The target was a GAF domain-containing protein from Alphaproteobacteria, possibly a single domain of it: MTAAKRDLTVQDVADVVALATESADPRQVYRAAERLAAETIGWRLFTVLRYVEPAQAVERLYSSDEAAYPVGGRKPLSKIATPHGAMEHGEAFLAATKDEVRRAFFDHELIFSLGITAILNVPIRHAARRLGTINLCGEEGMYGPAEIVRGRVLAGLLAPTLLMARD

The starting binder was a 116-residue nanobody: QVQLVESGGGLVRTGGSLRLSCAASGSISGVIIMKWYRQAPGLQREWIATIISIEDGEYASSVEGRFTGSRENEETVYLYLNNLEPEDTAVYYCEVLDKKTKKTYWGQGTQVTVSS

Computed backbone of the complex, before any changes:
Amino acid sequence: MTAAKRDLTVQDVADVVALATESADPRQVYRAAERLAAETIGWRLFTVLRYVEPAQAVERLYSSDEAAYPVGGRKPLSKIATPHGAMEHGEAFLAATKDEVRRAFFDHELIFSLGITAILNVPIRHAARRLGTINLCGEEGMYGPAEIVRGRVLAGLLAPTLLMARD
Amino acid sequence: QVQLVESGGGLVRTGGSLRLSCAASGSISGVIIMKWYRQAPGLQREWIATIISIEDGEYASSVEGRFTGSRENEETVYLYLNNLEPEDTAVYYCEVLDKKTKKTYWGQGTQVTVSS
């Protein structure tokens, strides 16, 4: 039995905006996004990555499961099979089935061990520049058009915080 | 019960290389995630690498590009330490996370000392 997702509200957005404008600690903003995503999108694993352009890598800024996916972990872009082109144009990437996850993610055995069979990556961008991603990892059937739209709102709310996470 | 043995530590000069190994044994029924940590004198233990498959891993920024992990099989992981500097001096630990039970197991550590 899965609890029904609730709609994202203007008050939810306002609450995250208020936190983002008042908090000196970016983790508070990430935790707020994590909680809101749990209530309105659903996830078994929630992470935030940034692009580290000088290193041509992604780095994890936030993780709902630090034991499995520690903060500060980096992976070179050359080791990421997921196509980046569509995401650079602002499109989300959805691996909707277990086989799609296996093909797209080299760490799929760890992913599967957490009960994850679907992954939604939502780009965080500013002025057409890639900043990072919100990564929502759950089960087949959890993610579709509504979840993508909600994810885009959350990604927009995180962009200022990621701009502050400079190289 | 999973048992871990680290080996391969020792004394090396700045710029040198070492290979650490971590072997897990015992009754294992799932995929084991193997991680490396280090602890320098007077400092907190630092995560440095997660080795998931033969060619897939994640590394802390402090060691990325210098340290490379490889996984021989589901029970044995290597960590190649290259271009070592005195600040790499630490006790190096491997950790196994049993994904089904969420229990972790640690080895006793292997000392790496990098001399100037």

The site spanned target residues 55–79 and 106–114, including a loop at D65–V71, strand residues R60 and G72–K75, a loop at F106–D107 and a helix bearing E109, L110, S113 and L114. Residues were numbered sequentially along each chain, without an antibody numbering scheme. All complexes were modeled and all outcomes predicted, not measured. Each mutant was compared with the template, the best design up to that point, beginning with the starting nanobody, which had no reliable placement on the target.

The first mutant, I52→N/D56→N/E58→Q/L97→Q, put amides at three CDR2 positions and one in CDR3, none with known contacts. It ranked lower than the template. Its placement was also uncertain, so contacts offered no explanation.

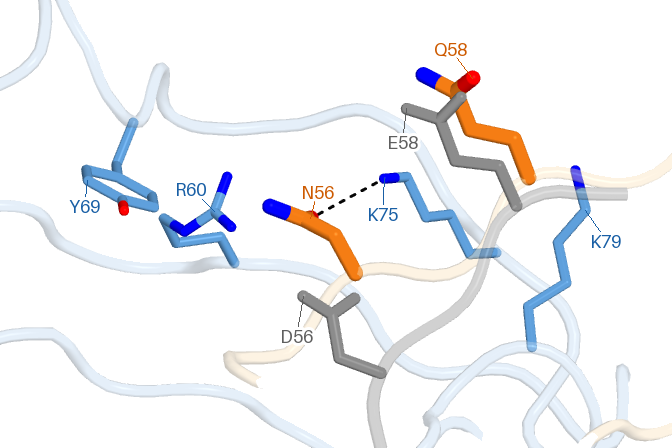
E58→Q and D56→N near target R60, Y69, K75 and K79, with the old binder laid onto the new pose, old side chains gray, new ones orange and target residues blue. The close-ups each come from a single predicted structure, whose polar contacts are dashed; the discussion ignores those that don't recur across predictions.

K35→I/D56→M/E58→Q/K99→W removed a charge from CDR1, two from CDR2 and one from CDR3, again at positions without established partners. The mutant was predicted to bind more weakly. No dependable pose emerged, and no single edit could be blamed.

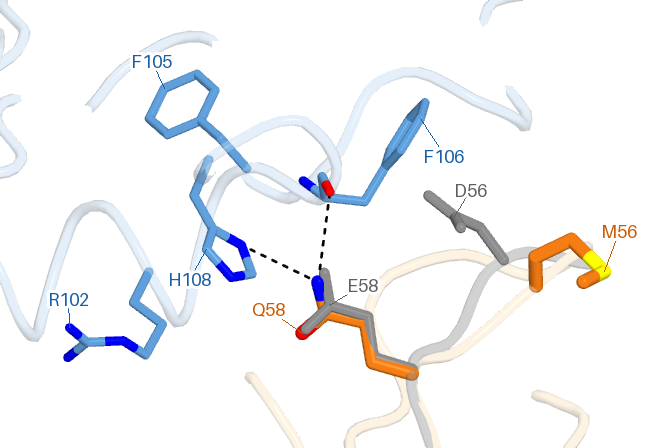
E58→Q and D56→M near target R102, F105, F106 and H108, with the old binder laid onto the new pose.

K99→I changed only that CDR3 lysine, whose surroundings were still undefined. This edit was expected to enhance affinity and was carried forward. The nanobody now settled into a defined pose, with I99 against target L110 and S113. A branched hydrocarbon probably suited this partly nonpolar helix face better than a charged lysine.

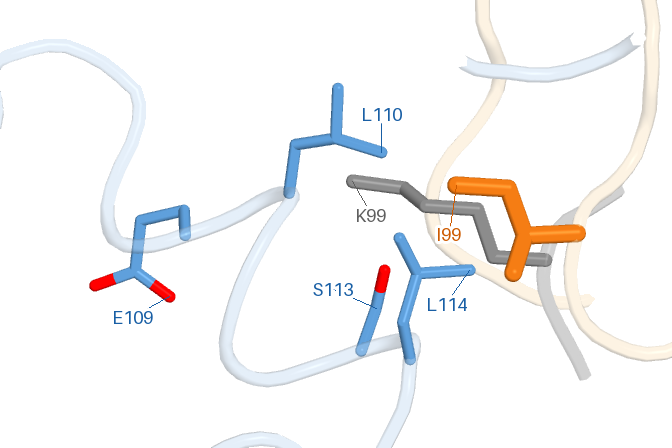
K99→I beside target E109, L110, S113 and L114.

G57→R added a long cationic side chain in CDR2, where the glycine had grazed target R74 and K75. The mutant was inferior by the score, and its pose became uncertain. Repulsion from those two basic residues was a plausible cause.

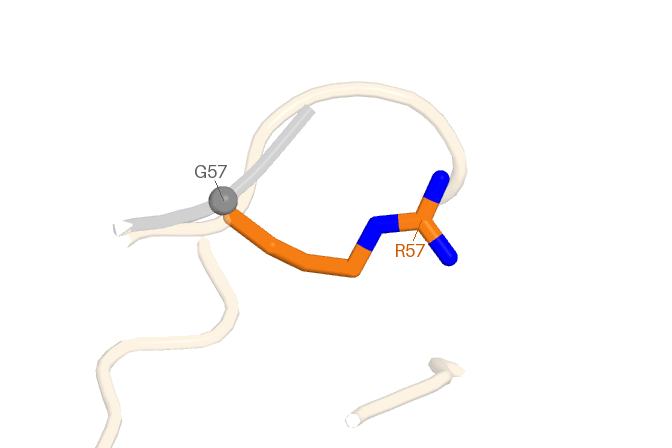
G57→R, with no target residue close enough to be drawn.

In E55→Y/Y59→K, both edits fell in CDR2. E55 had made a hydrogen bond through its backbone to target K79, and Y59 a backbone-to-backbone hydrogen bond with target R74. The pair was expected to reduce affinity sharply. The model could no longer place the binder reliably. Trading an acid away and adding a base may have been costly beside this cationic surface, though the edits were not separated.

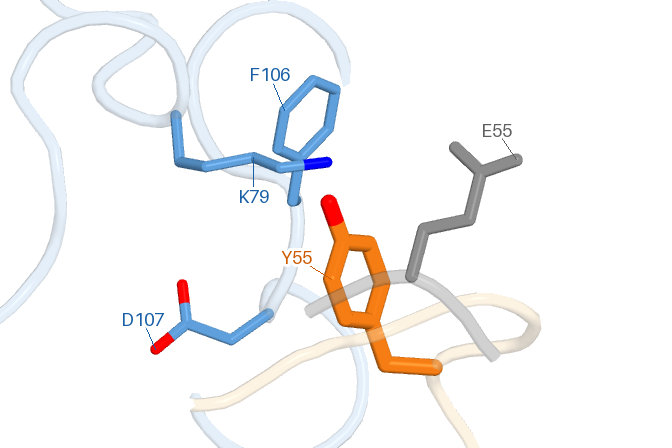
E55→Y near target K79, F106 and D107, with the mutant laid onto the template's pose.

Y59→F removed just the hydroxyl from the residue paired with target R74. The mutant ranked about level with the template, which was retained. The backbone hydrogen bond persisted, and binder E58 gained contact with target G73. The hydroxyl appeared dispensable.

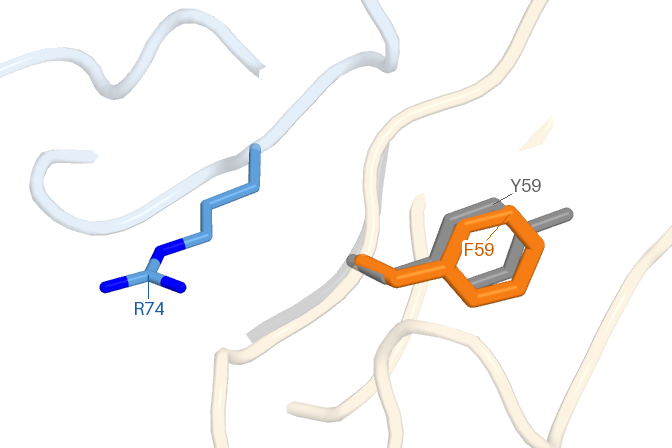
Y59→F beside target R74.

K102→R exchanged one base for another in CDR3, where the lysine had only brushed target L114. The mutant was predicted to bind more tightly and became the template. R102 formed a salt bridge with target D65, probably because the broad guanidinium group reached and paired with the carboxylate more readily. Elsewhere, binder V31 met target L110 and binder E64 formed a salt bridge with target R74, while the backbone bond from binder E55 to target K79 was lost.

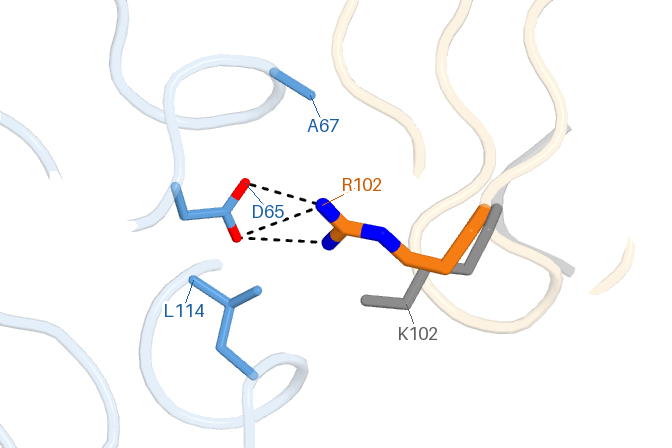
K102→R with target D65, A67 and L114.

Y59→G stripped the whole side chain from the residue whose backbone bonded to target R74. It ranked far lower and had no dependable pose. Glycine can make the same backbone bond, so the result suggested that the ring helped hold this stretch of the binder in shape.

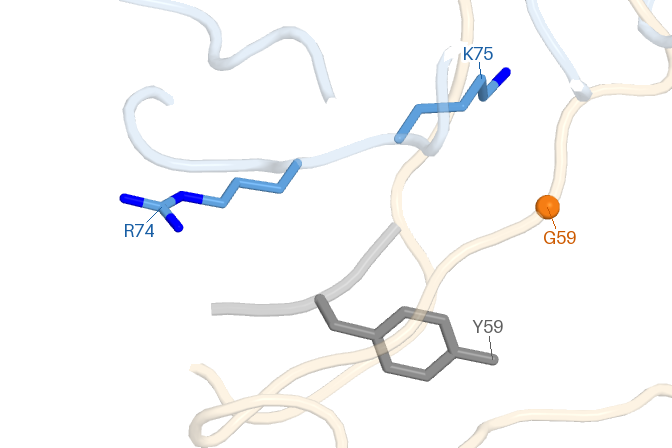
Y59→G near target R74 and K75, with the mutant laid onto the template's pose.

D56→P/E58→Q/Y59→Q/L97→I altered several contacts at once. D56 had formed a salt bridge with target K75, while E58 had formed one with target R60 and lain against K75. Y59 had paired with target R74, and L97 had rested on target A67. The combination was expected to hurt badly, and the binder's position became unresolved. Loss of both acids and the ring, or the backbone constraint of proline, could each have contributed.

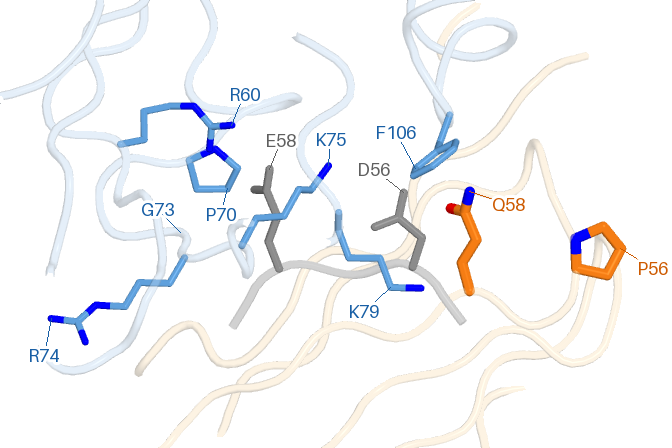
E58→Q and D56→P near target R60, R74, K75, K79 and F106, with the mutant laid onto the template's pose.

Y59→K was then tested alone, placing a base at the residue hydrogen-bonded to target R74. Much weaker binding was predicted, and no reliable pose remained. Lysine lacked the ring and may also have been repelled by the arginine. This edit might therefore have sufficed to cause the earlier drop with E55→Y/Y59→K.

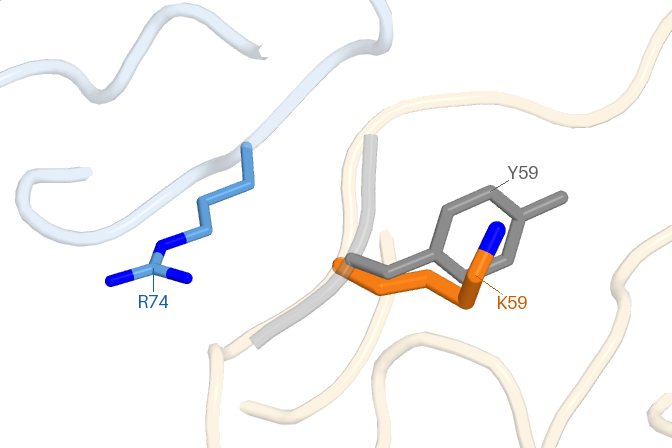
Y59→K with target R74.

E55→D/D56→P/G57→A/E58→Q rewrote four consecutive CDR2 residues. E55 had lightly touched target K79 and G57 had skimmed target R74 and K75, while D56 and E58 had held the salt bridges to target K75 and R60. The mutant was markedly inferior by the score and could not be placed with confidence. Because Y59 was intact, the loss pointed to the preceding segment, perhaps its charges or its conformation.

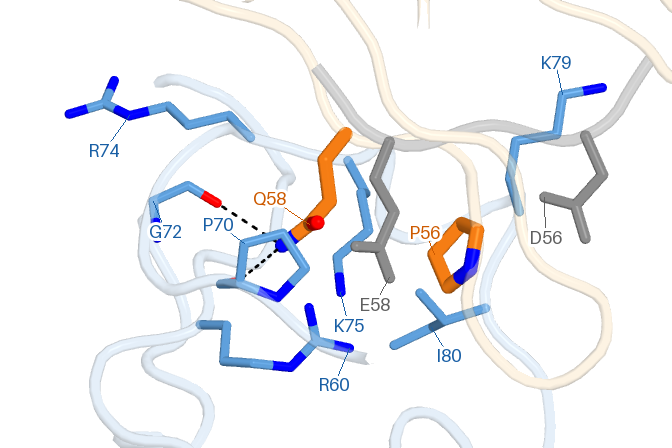
E58→Q and D56→P near target R60, R74, K75 and K79.

Y59→F was tried again at the backbone contact with target R74, now with R102 in the binder. Predicted affinity was essentially unchanged, and tyrosine stayed. The hydrogen bond again survived, consistent with the ring mattering more than its hydroxyl.

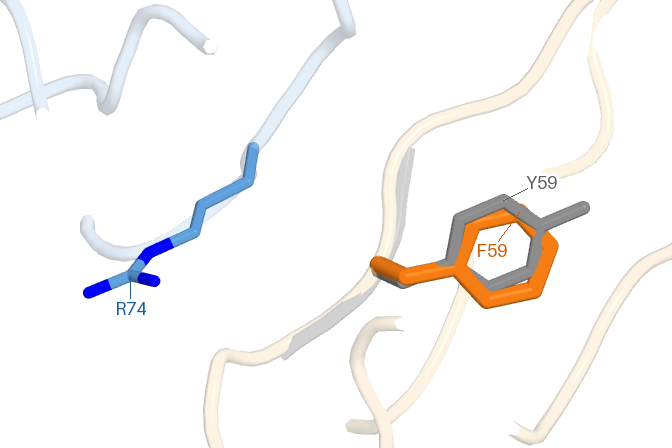
Y59→F next to target R74.

V31→A/E58→T/Y59→W/R102→F reached all three CDRs. V31 had lain against target L110 and S113, E58 and R102 had formed salt bridges with target R60 and D65 respectively, and Y59 had bonded to target R74. This mutant ranked far below the template, with an uncertain pose. Removing two ion pairs and trimming a nonpolar contact were likely costs, so tryptophan at 59 could not be judged on its own.

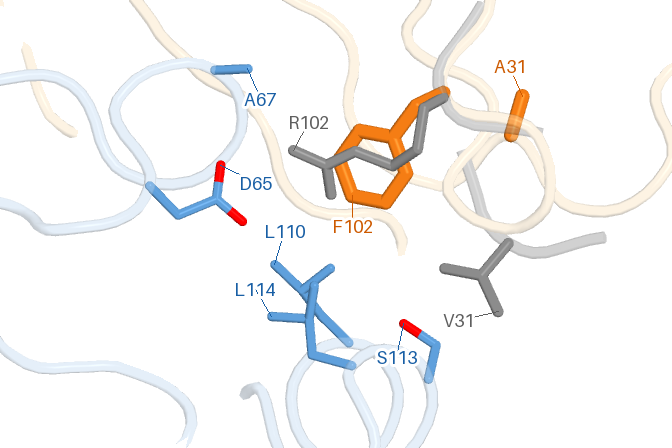
R102→F and V31→A near target D65, A67, L110, S113 and L114, with the mutant laid onto the template's pose.

T50→S removed a methyl group from a CDR2 residue in marginal contact with target P70. The edit was expected to help and was kept. S50 touched P70 just as lightly, so the contacts did not account for the gain.

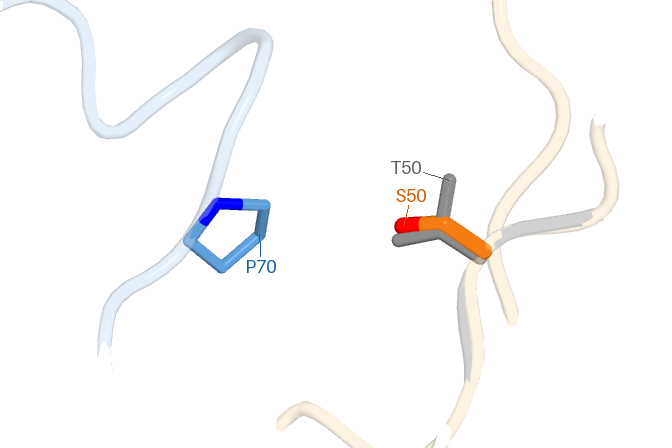
T50→S beside target P70.

I33→L/I52→L moved the branch point of two side chains. I33, in CDR1, had packed against target A68 and L110, and I52, in CDR2, against target D107. The mutant was superior by the score, and both edits entered the template. L33 retained only A68, and L52 made slight contact with target K75, D107 and L110. The packing was no more extensive, leaving the improvement unexplained and unassigned to either edit.

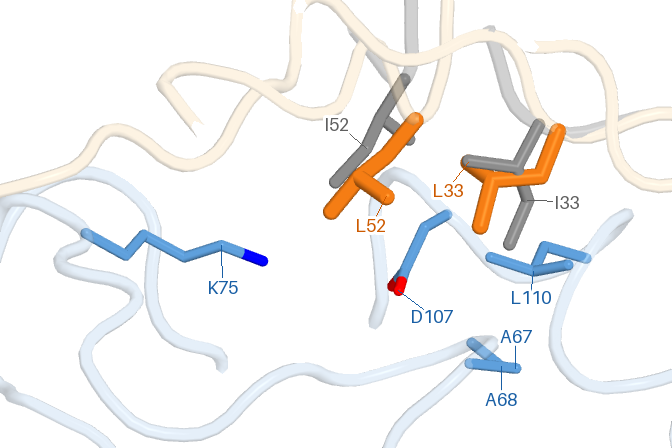
I33→L and I52→L among target A67, A68, K75, D107 and L110.

M34→F/D56→W/G57→L/I99→V came next. M34, in CDR1, had no persistent target contact, and G57 had grazed target R74 and K75. D56 had formed a salt bridge with target K75 and touched F106, but also sat near the like charge of target D107. I99 had covered target L110, S113 and L114. Tighter binding was predicted, and all four edits were adopted.

W56 packed against target Y69, F106 and D107, whereas F34, L57 and V99 behaved much like their predecessors. Binder V31, L52 and E58 gained contacts with target E109, L110 and G73 respectively, and an intermittent backbone bond from binder E55 to target K79 was lost. Aromatic packing and relief of acid–acid repulsion may have outweighed the lost salt bridge, although no mutant isolated D56→W.

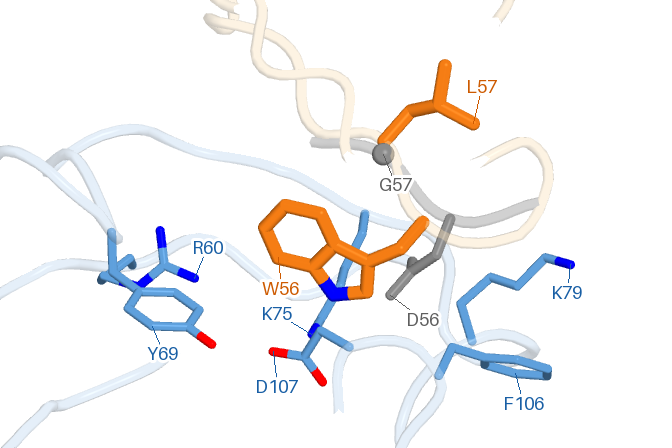
D56→W and G57→L among target R60, Y69, K75, K79, F106 and D107.

L52→I/Y59→E restored isoleucine where leucine had packed against target D107 and L110, and put an acid at the backbone contact with target R74. The pair was expected to reduce affinity greatly. E59 kept the hydrogen bond, but I52 retained only L110. Binder W56 lost its contacts with target Y69, F106 and D107, and binder L57 took over the latter two. Loss of the ring at 59 may have let CDR2 rearrange, though L52→I could also have contributed.

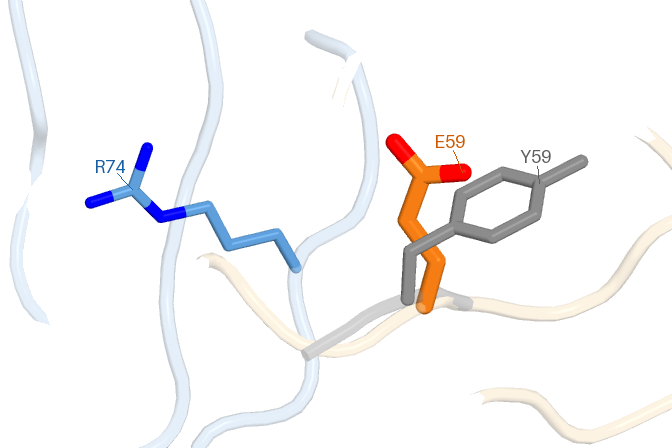
Y59→E with target R74.

L33→P/E55→V/E58→Y/V99→I edited all three CDRs. L33 had rested on target A68, and V99 on target L110, S113 and L114. E55 had formed a salt bridge with target K79 and touched F106, while E58 had formed one with target R60 and lain along G73–K75. The mutant was predicted to bind far more weakly and lacked a reliable pose. Isoleucine had already been accommodated at 99, so the lost acids or the proline were likelier causes.

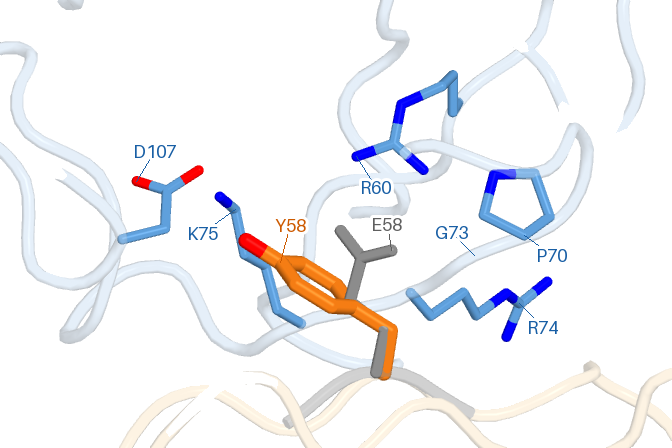
E58→Y near target R60, P70, G73, R74, K75 and D107, with the mutant laid onto the template's pose.

The best design overall carried I33→L/M34→F/T50→S/I52→L/D56→W/G57→L/K99→V/K102→R. It ranked far higher than the start, and its interface was modeled with confidence.

Its sequence was: QVQLVESGGGLVRTGGSLRLSCAASGSISGVILFKWYRQAPGLQREWIASILSIEWLEYASSVEGRFTGSRENEETVYLYLNNLEPEDTAVYYCEVLDVKTRKTYWGQGTQVTVSS

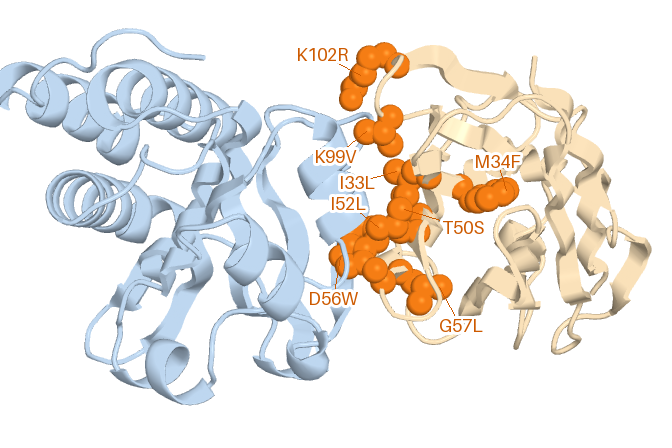
The whole final complex, with the target pale blue, the binder pale orange and side chains that differ from the start as orange spheres.

Taken together, the predictions favored nonpolar side chains against the target's E109–L114 helix face: isoleucine or valine at binder position 99, supported by V31 and L52. At the target's D65–V71 loop, they favored arginine at 102 to pair with D65. Binder L33 and L97 covered target A68 and A67, binder K35 hydrogen-bonded to the A67 backbone, and framework W47 lay over target P70, G72 and G73. Tryptophan at 56 suited the patch formed by target Y69, F106 and D107, although it arrived with other edits.

The target's basic surface was met by acids, with binder E55, E58 and E64 pairing with K79, R60 and R74 respectively, and binder S61 also resting on R74. Every mutant that replaced E55 or E58 ranked lower, though always with other edits present. Position 59 bonded to the target through its backbone, yet only tyrosine and phenylalanine preserved predicted affinity there. The predictions argued against glycine or lysine at 59, against arginine at 57 and, less directly, against an acid at 59 or proline at 33 or 56.